Shaping a minibinder for a DUF934 protein

The target is a DUF934 domain-containing protein from Cellvibrionales, and the sequence used here may be just one domain of it.

Target sequence: MPQVLKDNCVVNDDWITLEESSETLPSGDVLLSYDQWQGFSEQITRHDGSVGVIIDGNAEIEEIIEPLLKLPLIAINFPKFADGRGFSAARLLRERFNYTGEIRAVGGFIRDQLYLLSRCGFNAFKFADDTDLSESAKSLKDFSETYQVSVEQKNPLFRRR

The binding site is mostly helical, with a few loop residues, and mixes hydrophobic side chains with charged ones. Facing it is a minibinder of 65 residues.

Starting binder: SLPKIYATSISIEYLRRFVEMAEGKLAAASAGDRKRQEYILRELREGLAKTEAEFVRLVREYLAQ

Computed backbone of the complex, before any changes:
């Protein structure tokens, strides 16, 4: 059963990523590329499950994001872990657009990035291979608690309103 | 555009934080982990430099309008 790290927990991933050659939507919760989401617009209106979209971090977020905000899941693809465009997309979704759904990291991110990705606004992480998600969840929690104590003791001004 | 300049500045902020974390991990790396940590740091520094160059380019284009 595929799994995802979501809200610091390992859970089953019921989302089906649609293959590029597909002509129809399978039953259940489906994850579409942005191009597929645009191309399947009529089928989506009749779909019996939830729909989510995978966007590339290099997309012009201001131009495409408004119709996506109603979706329960927006996934952001990292072509490689050093590509910073996904960080700004997640941050803007949470801060400018007040998106409260799942923001999922997919693609080439690495375990070392989980803490700062969560600070950008990501709450779900789907690794490309079957990584030990229990260990990743524990590392994220332990690092966050240690780092938070150090920062709060040094400079409360970063917490002002 | 101003929105793209702002988005790029956010990317720079996080890339700098990732570089700092990778520097710390390299400094603490065991012999068996050192090559991996060097690779991660190199990639992050390269990504940061590219993003900083993009920021400068976007600002220059905006000011030239």
């Amino acid at each position: 059963m595929p799994q995802v790290l979501k809200d610091n927990c390992v859970v089953n991933d019921d989302w089906i990523t649609l293959e590029e050659s597909s002509e129809t939507l399978p039953s259940g919760d489906v994850l579409l590329s942005y191009d597929q989401w645009q191309g399947f617009s009529e089928q989506i209106t009749r779909h019996d499950g939830s729909v989510g979209v995978i966007i590339d971090g290099n997309a012009e977020i201001e131009e495409i994001i408004e119709p996506l905000l109603k979706l329960p899941l927006i996934a952001i693809n990292f072509p490689k872990f050093a590509d910073g465009r996904g960080f700004s997309a997640a941050r803007l979704l949470r801060e400018r657009f007040n998106y409260t759904g799942e923001i999922r990291a997919v693609g080439g991110f690495i375990r070392d990035q989980l803490y700062l990705l969560s600070r950008c606004g990501f709450n779900a992480f789907k690794f490309a291979d079957d990584t030990d998600l229990s260990e990743s969840a524990k590392s994220l929690k332990d690092f966050s608690e240690t780092y938070q104590v150090s920062v709060e003791q040094k400079n409360p001004l970063f917490r002002r309103r | 555009s101003l929105p793209k300049i702002y988005a790029t500045s956010i990317s720079i902020e996080y890339l700098r934080r990732f570089v700092e974390m990778a520097e710390g991990k390299l400094a603490a790396a065991s012999a068996g982990d050192r090559k991996r940590q060097e690779y991660i740091l190199r990639e992050l520094r390269e990504g940061l430099a590219k993003t900083e160059a993009e920021f400068v380019r976007l600002v220059r284009e905006y000011l030239a309008q």

The binder's first helix runs from target E60 and E62, past L92 and F87, to L116 and D112. Its second helix meets target F81, A82 and I110. Each candidate carries substitutions made on the best design so far, the baseline, and is compared with it. All structures and outcomes here are computed, and none comes from an experiment.

What does L44F do on the binder's second helix? The leucine rests against target F81 and A82. This substitution is predicted to be advantageous, and it enters the baseline. The phenylalanine keeps both partners and also reaches target Q113, so the larger, flatter side chain probably covers surface that leucine leaves open.

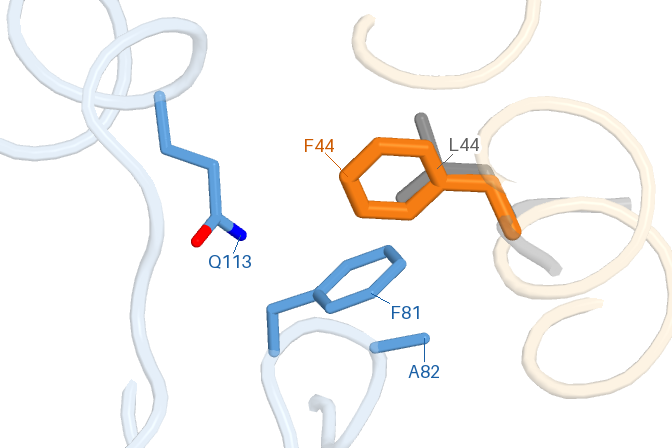
L44F beside target F81, A82 and Q113, with the old side chain in gray, the new one in orange and target residues in blue. The close-ups each come from a single predicted structure, whose polar contacts are dashed; the discussion ignores those that don't recur across predictions.

How does the first helix respond to F18H? Binder F18 lies against target F87, Q113 and L116. The change is predicted to be tolerated, with no clear gain, so the baseline keeps F18. Histidine touches the same residues, which suggests that a smaller, more polar ring can stand in here.

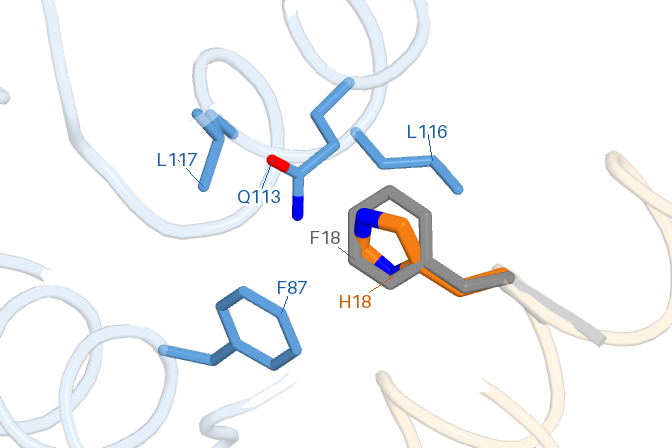
F18H with target F87, Q113, L116 and L117.

What about I10G? This first-helix isoleucine packs against target S88, R91 and L92. The prediction is that it is severely damaging. Glycine only grazes R91, binder Y6 loses target L92, and binder E13 loses its salt bridge to R91, though new contacts appear near the start of the chain. Glycine likely leaves a gap in the interface and may also loosen the helix.

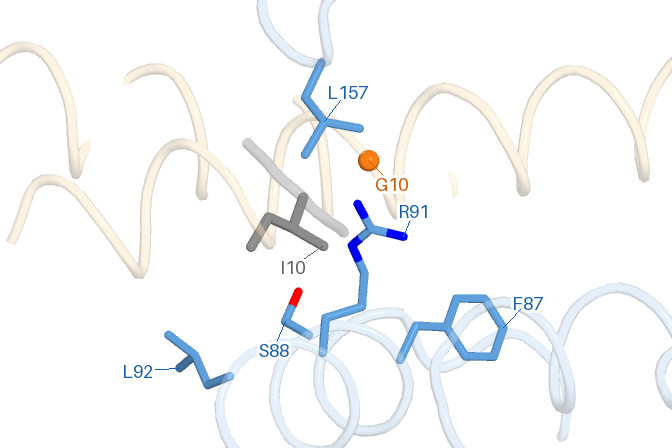
I10G with target F87, S88, R91, L92 and L157.

What happens with R36I? From the second helix, binder R36 forms a salt bridge with target D112. The swap is predicted to be tolerated, and the baseline stays. Isoleucine makes no lasting contact with the target, so this bridge appears dispensable, perhaps because binder K25 also pairs with D112.

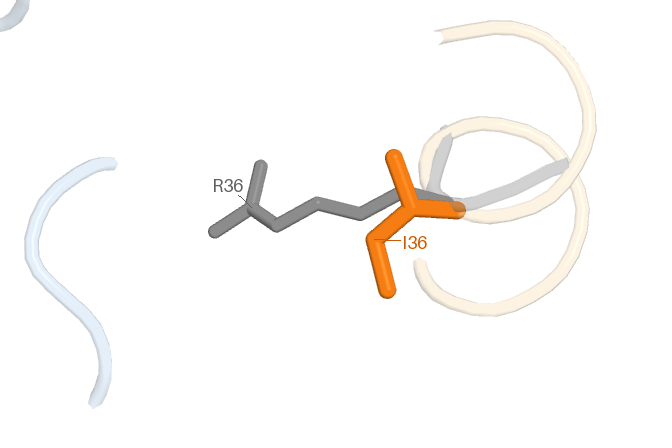
R36I, with the old binder laid onto the new pose and no target residue near enough to draw.

How do F18H and R36M fare together? In the baseline, F18 touches target F87, Q113 and L116, while R36 pairs with target D112. The combination is predicted to be strongly damaging. H18 holds Q113 and L116 but misses F87, and M36 has no stable partner. Binder I10 also loses target L92, and binder M21 loses D112. Changes that seem harmless at each position may add up, although methionine at 36 has not been tried alone and the blame cannot be divided.

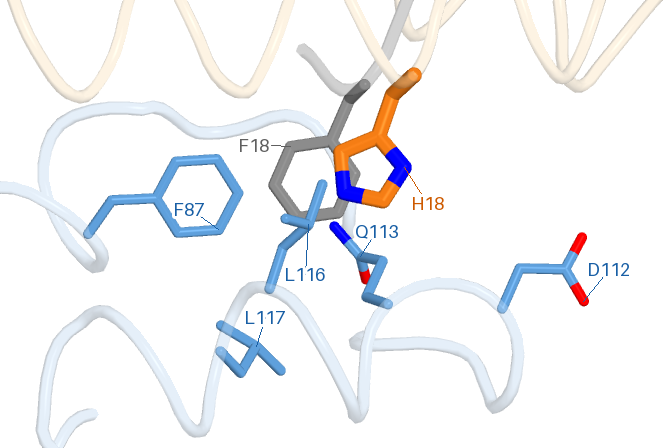
F18H with target F87, D112, Q113, L116 and L117.

What comes of pairing K4R with F44L? Binder K4, early in the first helix, makes a salt bridge to target E60, and F44 covers target F81, A82 and Q113. This candidate is predicted to be damaging. Arginine preserves the bridge, while leucine falls short of Q113. Since the first candidate favors phenylalanine over leucine, position 44 is the likelier cause.

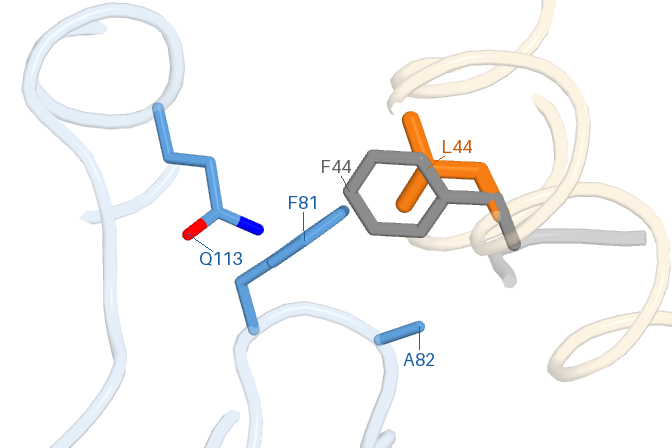
F44L with target F81, A82 and Q113.

Does Y14F make a difference? In the middle of the first helix, Y14 packs on target F87 and C120 and hydrogen bonds to R91 and the backbone of R119. Removing its hydroxyl is predicted to be tolerated, and the baseline is unchanged. Phenylalanine gives up the hydrogen bonds but lies against F87, R119 and C120. The ring seems to be the part that matters.

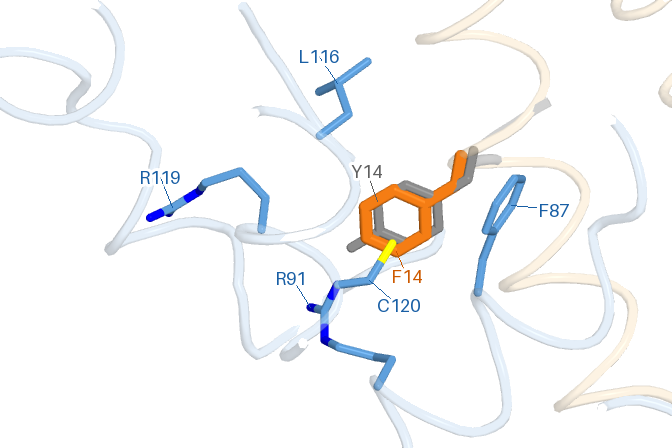
Y14F with target F87, R91, L116, R119 and C120.

And Y6R together with Y14F? Binder Y6 leans on target L92, and Y14 has the packing and hydrogen bonds just described. The pair is predicted to be advantageous, and both substitutions join F44 in the baseline. R6 keeps L92, adds a salt bridge to target E62 and lies along target R96 despite their like charges. F14 packs on F87, R91, R119 and C120. Because Y14F alone makes little difference, the gain probably comes from the arginine, whose long chain can rest on leucine while its tip reaches glutamate.

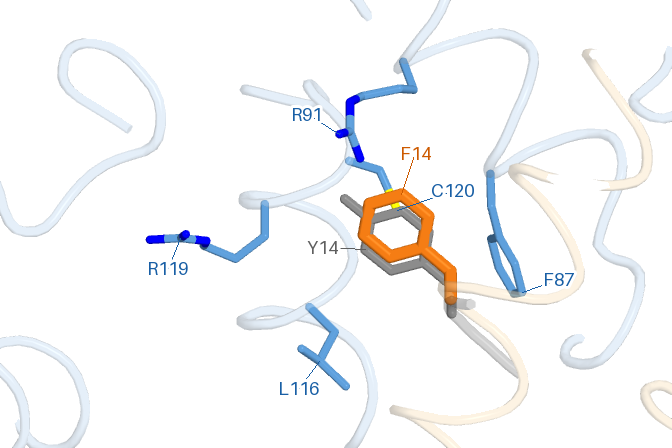
Y14F with target F87, R91, L116, R119 and C120.

What is the effect of F44Q? The binder's ring spans target F81, A82 and Q113. Glutamine is predicted to be highly damaging. It retains only F81, and the first helix loses contacts with target R96, L116 and D112. A flexible polar side chain is probably a poor cover for the nonpolar F81 and A82.

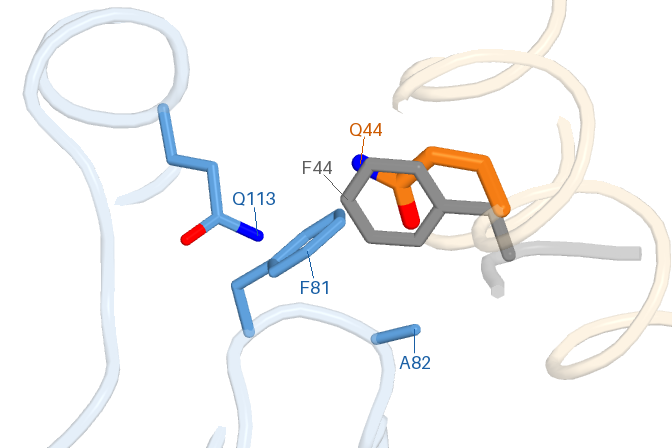
F44Q with target F81, A82 and Q113.

How does F18W play out? In this baseline, binder F18 sits among target F87, Q113, L116 and L117. The substitution is predicted to be very damaging. Tryptophan touches the same residues, but binder R17 loses L116, and binder M21 and K25 lose their packing on target D112. The bulkier ring may prop this end of the helix away from the target.

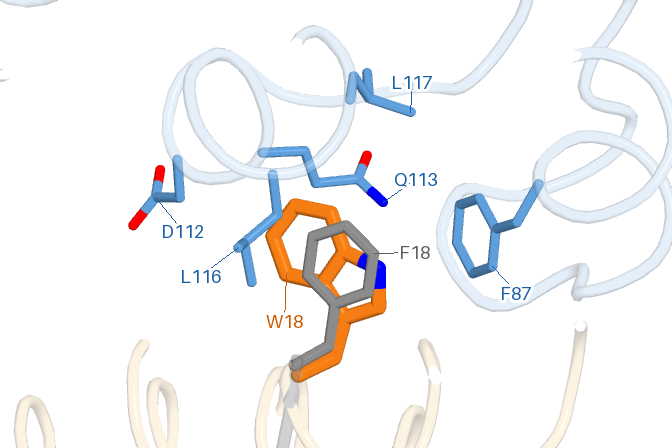
F18W with target F87, D112, Q113, L116 and L117.

What does F44L do by itself? Binder F44 still rests on target F81, A82 and Q113. Returning to leucine is predicted to be damaging, though less so than glutamine. The Q113 contact disappears, as does the packing of binder M21 and K25 on target D112. Leucine apparently offers the right hydrophobic character without enough reach.

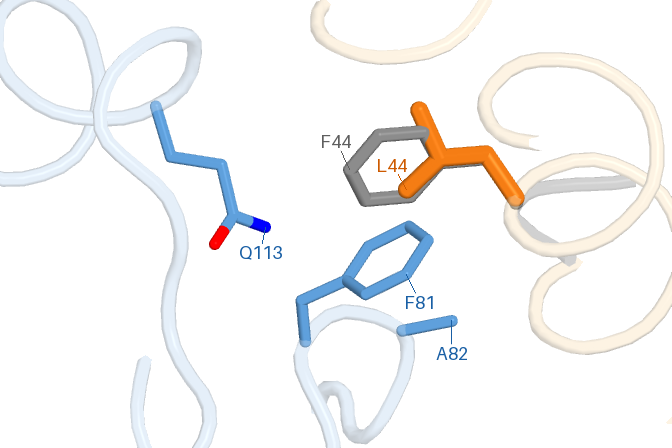
F44L with target F81, A82 and Q113.

Where does Q37M lead? This second-helix glutamine only brushes target D112. Methionine is predicted to be tolerated and is not carried forward. It comes no more firmly into contact with D112, and a few contacts elsewhere slip without altering the outcome. The position probably lies too near the edge to contribute much.

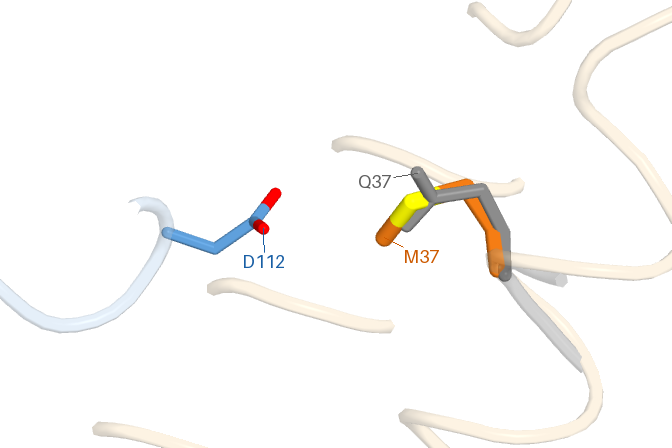
Q37M with target D112.

What does F18H do now that the baseline carries R6 and F14? The phenylalanine touches target F87, Q113, L116 and L117. Here the substitution is predicted to be advantageous, and H18 becomes part of the baseline. Histidine gives up L117 but keeps the rest and hydrogen bonds to Q113, while binder K4 picks up target A59. That bond, absent from the earlier histidine candidates, is a plausible source of the gain. The contacts do not show why it forms only in this setting.

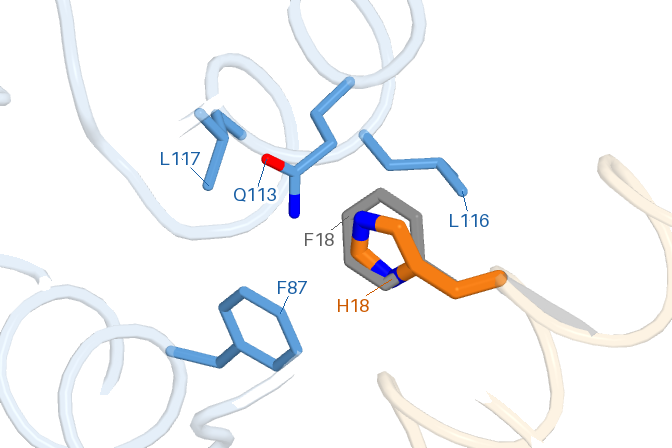
F18H with target F87, Q113, L116 and L117.

How do A7L and L15Y perform as a pair? On the first helix, A7 lightly touches target S88 and L92, and L15 packs on target G84 and F87. Together they are predicted to be severely damaging. Both make new contacts: L7 packs on target I61, S88 and L92, and Y15 hydrogen bonds to the backbone of target A82 and G84. Yet binder R6 and I10 both lose L92. Extra bulk at either position may displace the helix, costing more than the new contacts return.

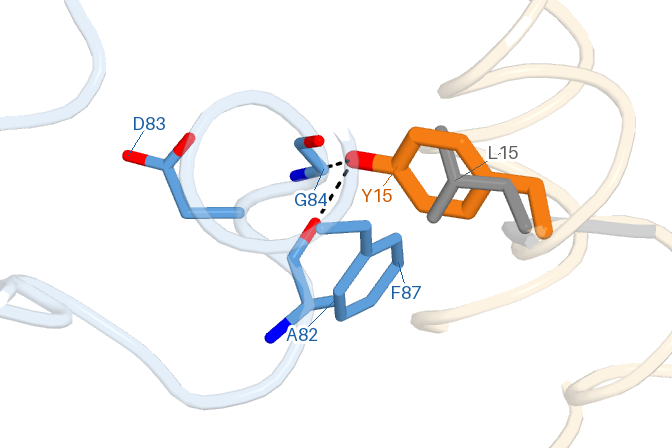
L15Y with target A82, D83, G84 and F87.

What follows from S11Y with L15D? Binder S11 nestles against target G84, hydrogen bonding to its backbone and to S88, and L15 covers G84 and F87. A strongly damaging effect is predicted. Y11 packs on target R85 and S88 without those hydrogen bonds, D15 hardly reaches A82 and G84, and binder R6 loses target E62 and L92. Tyrosine may be too large for this close approach, and aspartate ill suited to a nonpolar patch, but their effects cannot be separated.

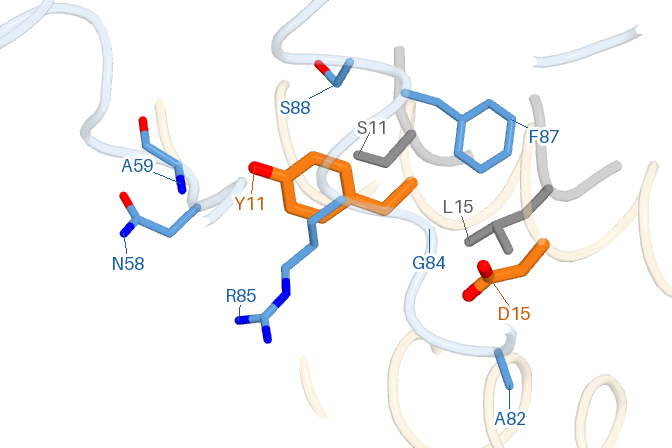
S11Y and L15D with target N58, A59, A82, G84, R85, F87 and S88.

What about E13D and F14K? Binder E13 forms a salt bridge with target R91, and F14 lies against F87, R91, R119 and C120. These substitutions are predicted to be highly damaging. The binder cannot be placed reliably, so its new contacts are unknown. On chemical grounds, lysine would bring a positive charge close to target arginines, and the shorter aspartate might not reach R91.

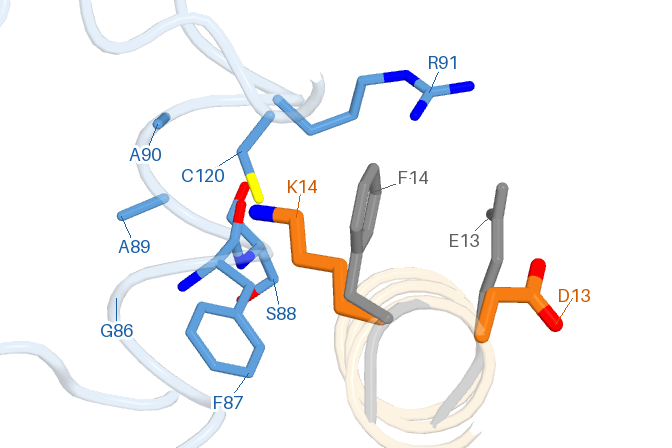
F14K and E13D, laid onto the earlier design's pose, with target G86, F87, S88, A89, A90, R91 and C120.

How does the second helix take E43S with F44M? Binder E43 packs on target F81, and F44 on F81, A82 and Q113. The pair is predicted to be very damaging, and no dependable binding arrangement emerges. Shortening one side chain and removing the ring from its neighbor could leave F81 poorly covered, though neither substitution is tested alone.

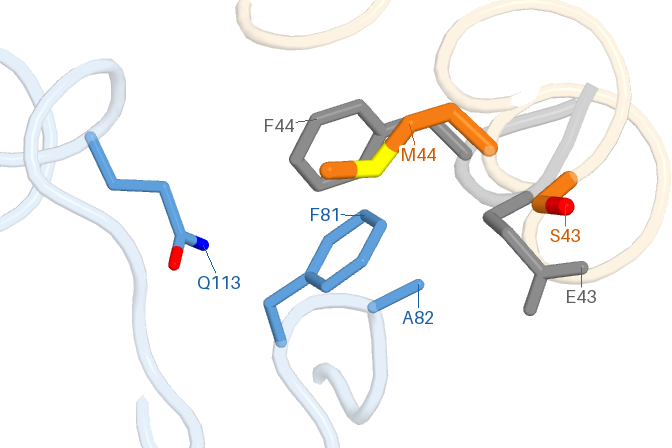
F44M and E43S, laid onto the earlier design's pose, with target F81, A82 and Q113.

The best design overall carries Y6R, Y14F, F18H and L44F. It is predicted to bind far better than the starting design, and its interface is modelled with confidence.

Final binder: SLPKIRATSISIEFLRRHVEMAEGKLAAASAGDRKRQEYILREFREGLAKTEAEFVRLVREYLAQ

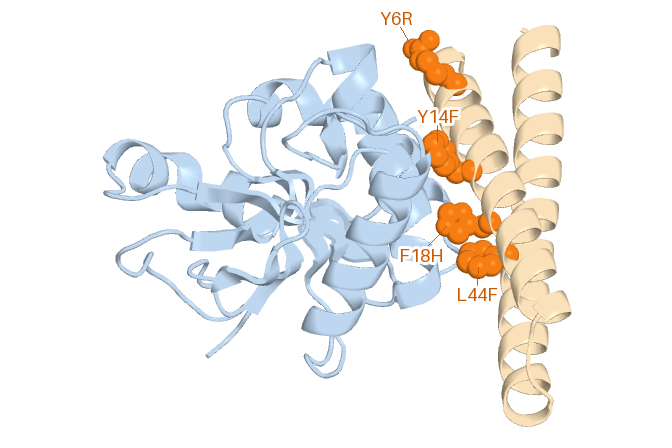
The final complex, with the target in pale blue, the binder in pale orange and side chains that differ from the start as orange spheres.

For this target, the predictions favor a binder with hydrophobic packing at positions 10, 14 and 44. That means keeping isoleucine at 10 against target S88, R91 and L92, an aromatic ring at 14 against target F87 and C120, and phenylalanine at 44 across target F81, A82 and Q113. Position 18 suits a modest ring, with histidine preferred when it can hydrogen bond to target Q113. Arginine at 6 appears to help by reaching target E62. The best design also keeps binder K4, E13 and K25 paired with target E60, R91 and D112, while positions 36 and 37 each show some freedom when changed alone.

The predictions argue against glycine at 10, tryptophan at 18, and leucine or especially glutamine at 44. With less certainty, because the evidence comes from paired substitutions, they favor small residues at 7 and 11, leucine at 15, glutamate at 13 and 43, and no positive charge at 14. They also favor checking substitutions in combination, since the same histidine can be neutral, helpful or part of a large loss depending on the rest of the binder.